# Reading a minibinder interface, edit by edit

The target is a bacterial SCP orthologue domain-containing protein from actinobacterium acAMD-2, possibly just one domain of it: MPPRRYDDHGIANALAQLKPNLRIWLADHSDDERASHELFDQQIQALSNRAPLEQLIALTVLATDLTQAAGAGPIIPPEAQRIVVQVFLDRLYDKAPGKSVEVRVPPFAAIQCVEGPAHTRGTPPNTIETDALTWIRLSTGRTPWAGAVEAHQVIVSGTRADLSALLPLT

The starting design is an 82-residue minibinder: MSKKSIIVKVLFYISFVMTEYAESSDADDYKQAAKFLEAIREDFKKAIAESDDDDDDDDDERAEKVLEQLDFLIERLKKKAR

Modelled complex:
């Protein structure tokens, strides 16, 4: 029963993979290579005084936005996805602890949260399932809950499977 | 500048604002972030309208989704401001 874990080494490794992926993607999707280098360098500089985890979150969120908005995005390493998904699931639990709703973000993590009765045998469980990129966008206020449900980006089951009052987590 | 490049650039500016201003606990920072995003939104609309890359309906749809994202972020920041 070890807790969800990420450490300084995992964060550094994920950053070391994500930064080059973002730089390469930007060079491939820019009209002006010099401008793209300046844009990337500005982003890295803006993050330079932040803790490595905050840098990883910011760059992973940016990569997620690029994927959704441009039709294809930089490769987000599985380790980056796992860490950032876990950060926001932890924030969700901290905001609404409990066992009445299961939130699943395969293949990376799942938690139970929200105060209320635990699942009772013979009734439908309250479950929410979504992919990592959708979870990150919901967590960071890039898309509203209702929009993600309407777009079939979230699979909900049960009457309590609604996170709209708890989002975003930033 | 192509619509794809304009979209990419605005996402970097949104990331900058959301990292530097909106995650504080200070209501003045939320106000300032909302103002920056409003300016970014208007510049983005102008750049898209003036773009010389007008043949791709997918990019128009993507630009509209970025505007929706900006509107949602701005509304939320204004709610967080006191």
């Amino acid at each position: 029963m070890p807790p969800r874990r990420y450490d300084d080494h995992g964060i550094a490794n994920a950053l070391a993979q994500l930064k080059p992926n973002l730089r390469i993607w930007l060079a491939d999707h820019s009209d002006d290579e010099r401008a793209s280098h300046e844009l990337f360098d500005q982003q890295i500089q803006a993050l330079s005084n932040r803790a490595p985890l905050e840098q990883l979150i910011a760059l992973t969120v940016l990569a997620t936005d690029l994927t959704q908005a441009a039709g294809a995005g930089p490769i987000i390493p599985p380790e980056a996805q796992r860490i950032v998904v876990q950060v926001f699931l932890d924030r969700l639990y901290d905001k609404a602890p409990g066992k009445s709703v299961e939130v699943r973000v395969p293949p990376f993590a799942a938690i139970q949260c929200v105060e209320g009765p635990a699942h009772t045998r013979g009734t439908p469980p309250n479950t929410i399932e979504t992919d990592a990129l959708t979870w990150i966008r919901l967590s960071t206020g890039r898309t509203p809950w209702a929009g993600a449900v309407e777009a079939h980006q979230v699979i909900v089951s049960g009457t309590r499977a609604d996170l709209s009052a708890l989002l975003p987590l930033t | 500048m192509s619509k794809k490049s304009i979209i990419v650039k605005v996402l970097f500016y949104i990331s900058f604002v959301m990292t530097e201003y909106a995650e504080s606990s200070d209501a003045d920072d939320y106000k300032q972030a909302a103002k920056f995003l409003e300016a970014i939104r208007e510049d983005f609309k102008k750049a898209i309208a003036e773009s010389d890359d007008d043949d791709d309906d997918d990019d128009d749809e993507r630009a509209e989704k970025v505007l929706e994202q900006l509107d949602f972020l701005i509304e939320r920041l204004k709610k967080k401001a006191r």

The binder's first helix lies along a largely hydrophobic surface that includes target Trp25, Leu26, Leu39, Leu62 and Leu66. Its third helix meets target Ala69, Arg137, the loop from Gly141 to Pro144, and the chain's tail. All structures and binding effects here come from computation, not measurement.

Each mutant is built on the best design so far, initially the starting design, and compared with it. Edited residues always belong to the binder.

## Glutamate in place of Met18, aspartate in place of Phe72

Met18 grazes target Arg142, while Phe72 rests on target Gly141 and Pro144. Is this mutant predicted to bind better or worse?

Neither; it should be similar. Glu18 forms a salt bridge with Arg142, but Asp72 holds no steady contact. Gain and loss may cancel.

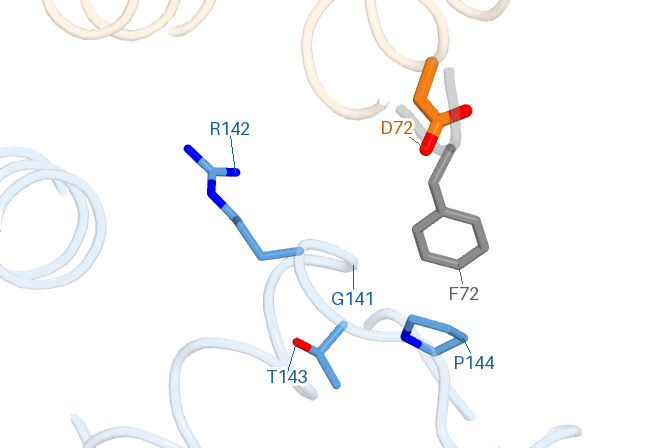
Aspartate in place of Phe72 near target Gly141 to Pro144, with the old side chain gray, the new one orange and target residues blue. In every panel, a dashed line is a polar contact in that particular model; the discussion ignores those that don't recur across predictions.

## Serine in place of Val8, tyrosine in place of Glu20

Val8 packs against target Trp25 and Leu66, and Glu20 pairs with target Arg50. Which way does predicted affinity move?

Sharply downward. Ser8 only brushes its neighbors, and Tyr20 leans on Arg50 without a salt bridge. Small, polar serine probably suits this hydrophobic patch badly, though either edit could be responsible.

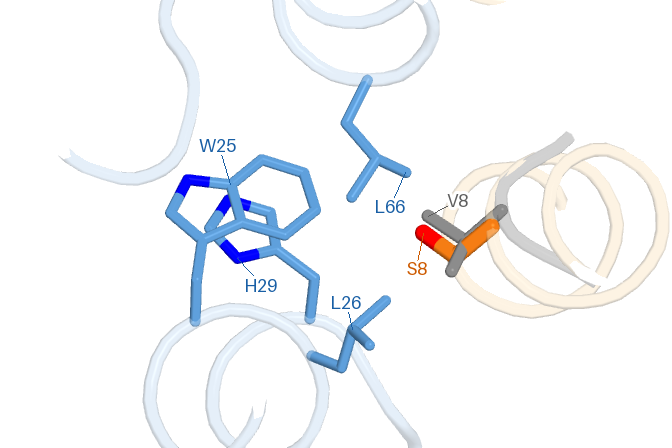
Serine in place of Val8, with target Trp25, Leu26, His29 and Leu66.

## Phenylalanine in place of Ser15, serine in place of Arg62

Ser15 hydrogen-bonds to target Gln43 and touches target Leu62. Arg62 lies against target Ala69 and Ala70, bonding to the former's backbone. Is this a poorer binder in the model?

Yes, poorer. Ser62 keeps only the backbone bond. Phe15 reaches target Leu47, Ala58 and Leu59 but cannot hydrogen-bond to Gln43, and its bulk may crowd the interface.

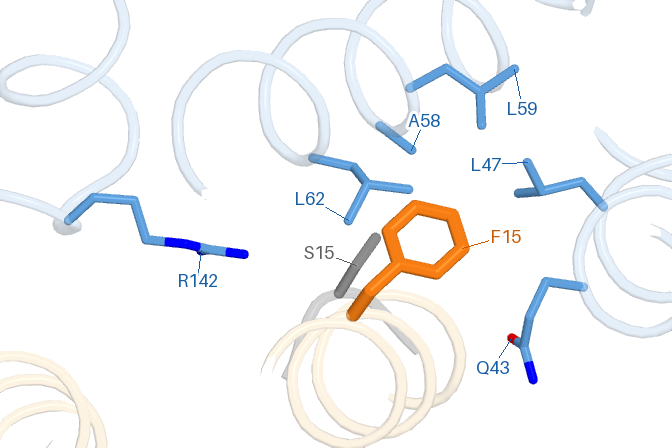
Phenylalanine in place of Ser15, with target Gln43, Leu47, Ala58, Leu59 and Leu62.

## Asparagine in place of Glu20, proline in place of Glu23

Glu20 makes its salt bridge to target Arg50; Glu23, in a loop, skims target Thr170. Would you agree that this mutant should bind better?

Disagree; it is predicted to bind far worse. Both new residues make only glancing contact, and binder Ser15 loses its bond to target Gln43. Proline's rigid backbone may shift the first helix, compounding the lost charge pair.

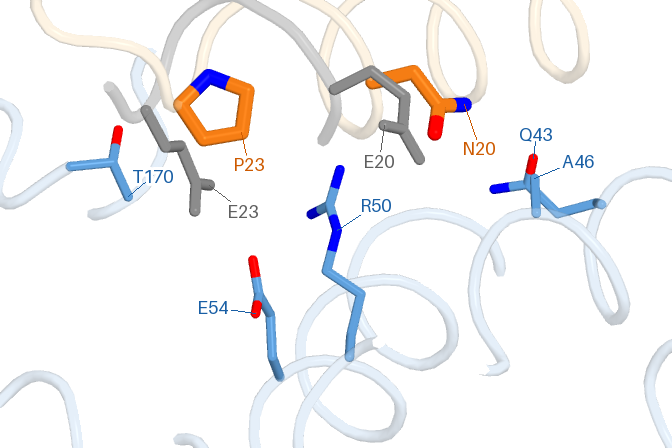
Asparagine in place of Glu20 and proline in place of Glu23, with target Gln43, Ala46, Arg50, Glu54 and Thr170.

## Aspartate in place of Arg62, glutamate in place of Gln69

Arg62 sits on target Ala69 and Ala70. Gln69 hydrogen-bonds to target Arg137 and rests against target Arg142. Is the prediction better, worse or a tie?

A tie. Asp62 still touches Ala69, and Glu69 forms a salt bridge with Arg137, plausibly trading one polar link for another.

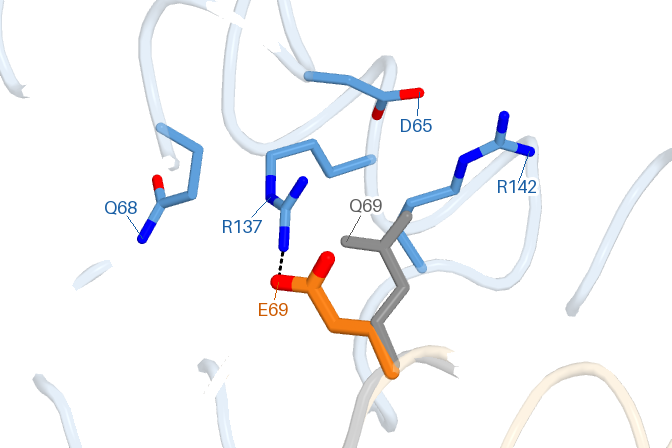
Glutamate in place of Gln69, with target Asp65, Gln68, Arg137 and Arg142.

## Serine in place of Val66, leucine in place of Lys80

Val66 scarcely reaches target Ala69, and Lys80 hydrogen-bonds to the backbone of target Thr170. Should binding get better or worse?

Much worse, the model suggests. Neither replacement keeps a steady contact. That hardly explains so large a drop; serine might also loosen the binder's own fold.

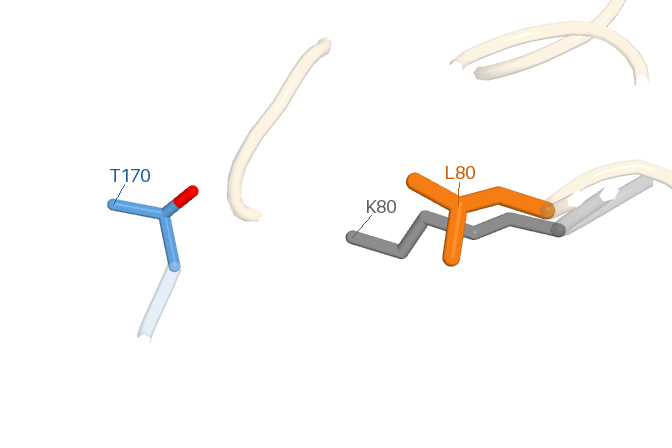
Leucine in place of Lys80, with target Thr170.

## Tyrosine in place of Leu11, arginine in place of Ser15

Leu11 lies against target Asp65 and Leu66, and Ser15 bonds to target Gln43. Where does computed affinity go?

Steeply down. Tyr11 exchanges Leu66 for target Ala69. Arg15 keeps the Gln43 bond but brings a long, charged side chain among target Leu47, Ala58 and Leu62. Both replacements may be too large and polar for these spots.

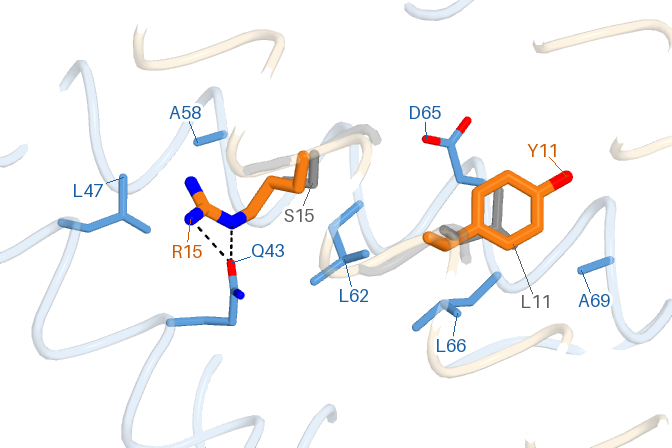
Tyrosine in place of Leu11 and arginine in place of Ser15, with target Gln43, Leu47, Ala58, Leu62, Asp65, Leu66 and Ala69.

## Lysine in place of Met18, histidine in place of Leu73

Met18 and Leu73 both lightly touch target Arg142, and Leu73 also skims target Thr140 and Gly141. Is this mutant expected to be a poorer binder?

Yes, far poorer. Lys18 puts a positive charge beside Arg142, which His73 merely grazes. Repulsion is a likely contributor, though the edits are not separated.

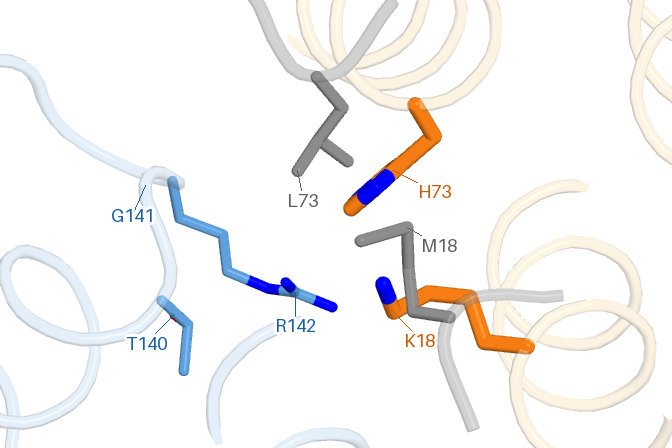
Lysine in place of Met18 and histidine in place of Leu73, with target Thr140, Gly141 and Arg142.

## Alanine in place of Tyr13, phenylalanine in place of Arg62

Tyr13 brushes target Leu39, and Arg62 covers target Ala69 and Ala70. Would you agree that predicted binding improves?

Disagree; it is about equal. Ala13 loses a marginal contact, while Phe62 covers both alanines without the backbone hydrogen bond. Neither lost interaction seems essential.

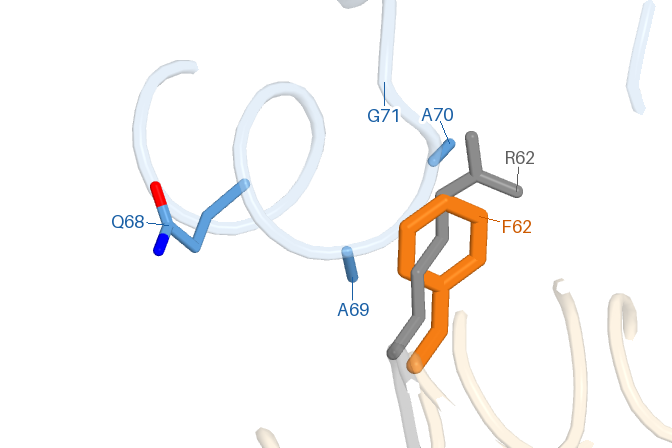
Phenylalanine in place of Arg62, with target Gln68 to Gly71.

## Lysine in place of Ser2, lysine in place of Arg62

Ser2 hydrogen-bonds to target Asp31 through both backbone and side chain. Arg62 bonds to the backbone of target Ala69. Does the model call this better, worse or a tie?

A tie. Lys2 keeps the backbone bond and rests on Asp31, while Lys62 lies on target Ala69 and Ala70 without bonding. Both positions appear forgiving.

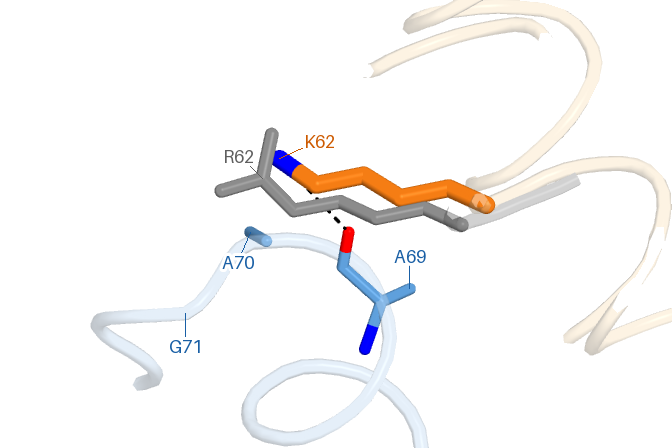
Lysine in place of Arg62, with target Ala69, Ala70 and Gly71.

## Leucine in place of Phe12, tyrosine in place of Phe72

Phe12 sits among target Leu26, Leu39, Gln43, Leu62 and Leu66. Phe72 lies on target Gly141 and Pro144. Is binding predicted to be better or worse?

Better, and both edits are carried forward. Leu12 retains Leu26, Leu39 and Leu62, while Tyr72 adds target Thr143. The smaller leucine may seat more comfortably, or tyrosine may cover the loop better; this pair cannot tell us which.

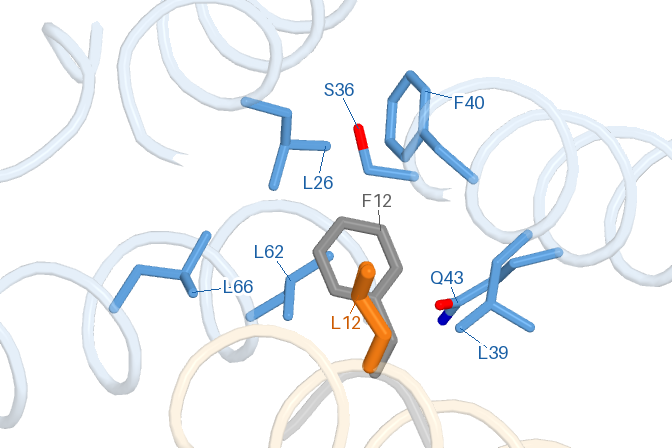
Leucine in place of Phe12, with target Leu26, Ser36, Leu39, Phe40, Gln43, Leu62 and Leu66.

## Glutamine in place of Phe16, phenylalanine in place of Arg76

Phe16 touches target Ala46, and Arg76 touches target Pro168. In which direction does modelled affinity move?

Nowhere; it stays put. Gln16 gives up Ala46, with a backbone hydrogen bond to target Gln43 appearing instead. Phe76 still rests on Pro168, a contact that apparently needs no charge.

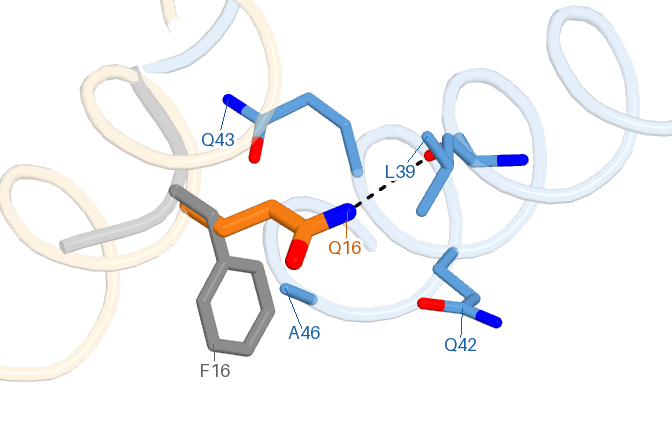
Glutamine in place of Phe16, with target Leu39, Gln42, Gln43 and Ala46.

## Glutamate in place of Met18, methionine in place of Leu73

Both old residues make only slight contact with target Arg142. Is this mutant predicted to be poorer than the best design so far?

No, it is better, and both edits are kept. Glu18 forms a salt bridge with Arg142, while Met73 and binder Tyr72 pack against that arginine. Opposite charge and closer packing probably cooperate. The earlier Glu18 mutant only tied, perhaps because it sacrificed the ring at position 72.

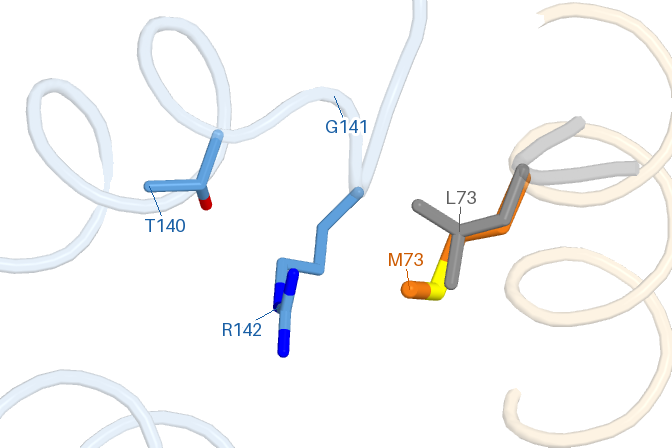
Methionine in place of Leu73, with target Thr140, Gly141 and Arg142.

## Isoleucine in place of Val8, tyrosine in place of Phe16

Val8 meets target Trp25 and Leu66, and Phe16 now lies on target Gln42 and Ala46. Would you agree that this mutant should bind better?

Disagree; the prediction is about level. Ile8 keeps both partners and adds target His29, while Tyr16 matches the old ring's contacts. Such conservative edits probably preserve the fit.

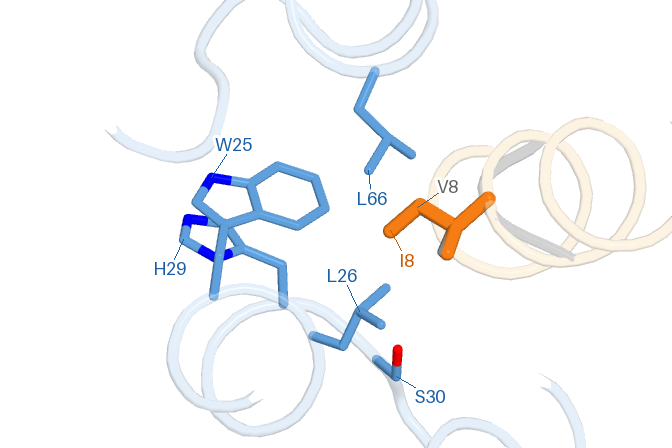
Isoleucine in place of Val8, with target Trp25, Leu26, His29, Ser30 and Leu66.

## Isoleucine in place of Leu12, phenylalanine in place of Tyr72

Leu12 nestles among target Leu26, Leu39, Phe40 and Leu62, and Tyr72 spans target Gly141 to Pro144. Is the computed result better, worse or a tie?

A tie. Ile12 loses Phe40 but keeps the leucines, and Phe72 covers the same loop. The ring seems to matter more than its hydroxyl, hinting that position 12 drove the earlier gain.

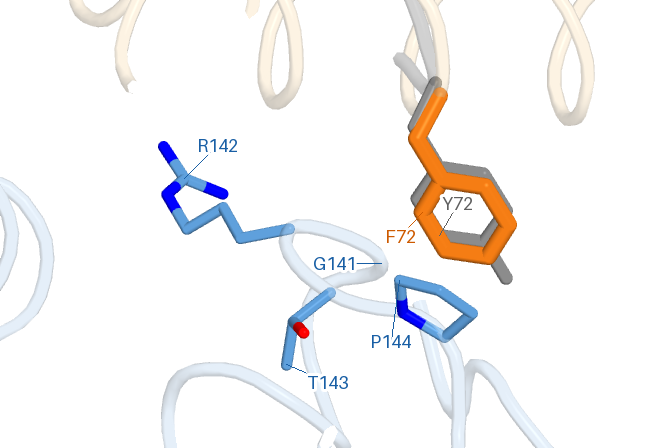
Phenylalanine in place of Tyr72, with target Gly141 to Pro144.

## Arginine in place of Met73, arginine in place of Lys80

Met73 presses against target Arg142, and Lys80 bonds to the backbone of target Thr170. Would the mutant bind better or worse?

Worse, by prediction. Arg80 preserves its bond. Arg73 gains one to the backbone of target Thr140, but sets a like charge beside Arg142, and binder Gln69 loses its bond to target Arg137. Repulsion is the likely cause.

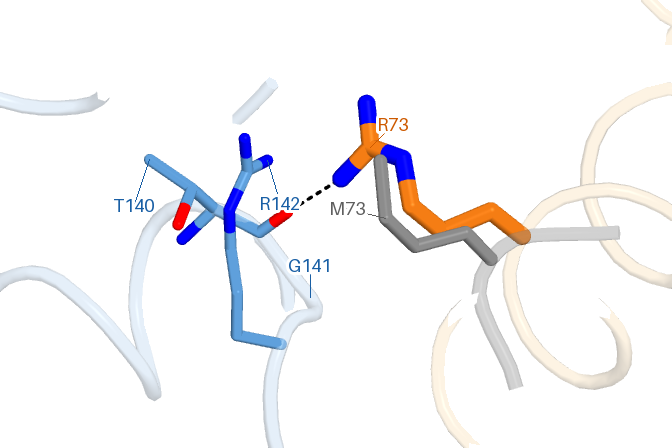
Arginine in place of Met73, with target Thr140, Gly141 and Arg142.

## Threonine in place of Ile14, asparagine in place of Gln69

Ile14 grazes target Arg142, while Gln69 rests on it and bonds to target Arg137. Which way does expected affinity shift?

Downward. Asn69 keeps the bond, but neither new residue holds Arg142, and binder Glu18 now sits near the like-charged target Asp65. The smaller side chains may support this region less well.

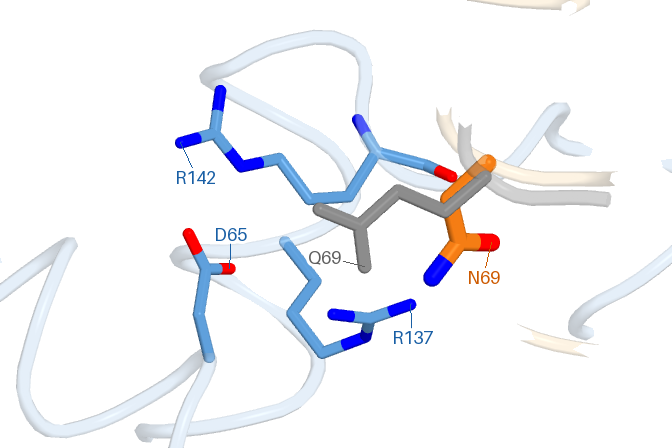
Asparagine in place of Gln69, with target Asp65, Arg137 and Arg142.

## What this target wants from a binder

The best design overall carries Leu12, Glu18, Tyr72 and Met73. Its modelled interface is confident, and it is predicted to bind far better than the start.

Its sequence is: MSKKSIIVKVLLYISFVETEYAESSDADDYKQAAKFLEAIREDFKKAIAESDDDDDDDDDERAEKVLEQLDYMIERLKKKAR

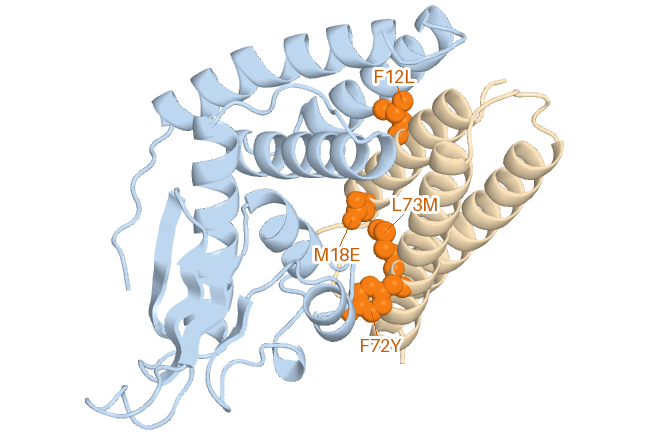
The final complex, with the target pale blue, the binder pale orange and side chains that differ from the start as orange spheres.

Along the first helix, the predictions favor medium-sized aliphatic side chains against the target's hydrophobic surface: valine or isoleucine at binder position 8, leucine at 11, and leucine or isoleucine at 12. They favor a small serine at 15, bonding to target Gln43.

Around target Arg142, they favor glutamate at binder position 18, an aromatic ring at 72 and methionine at 73, with glutamine or glutamate at 69 reaching target Arg137. Position 80 does best with a basic residue bonding to the target's tail, while 2, 13, 16, 62 and 76 appear tolerant.

The predictions argue against positive charge beside target Arg142, bulk at binder position 15, serine at 8 or 66, and the pairing of Asn20 with Pro23. Because every mutant carries two edits, each preference for a single position remains an inference.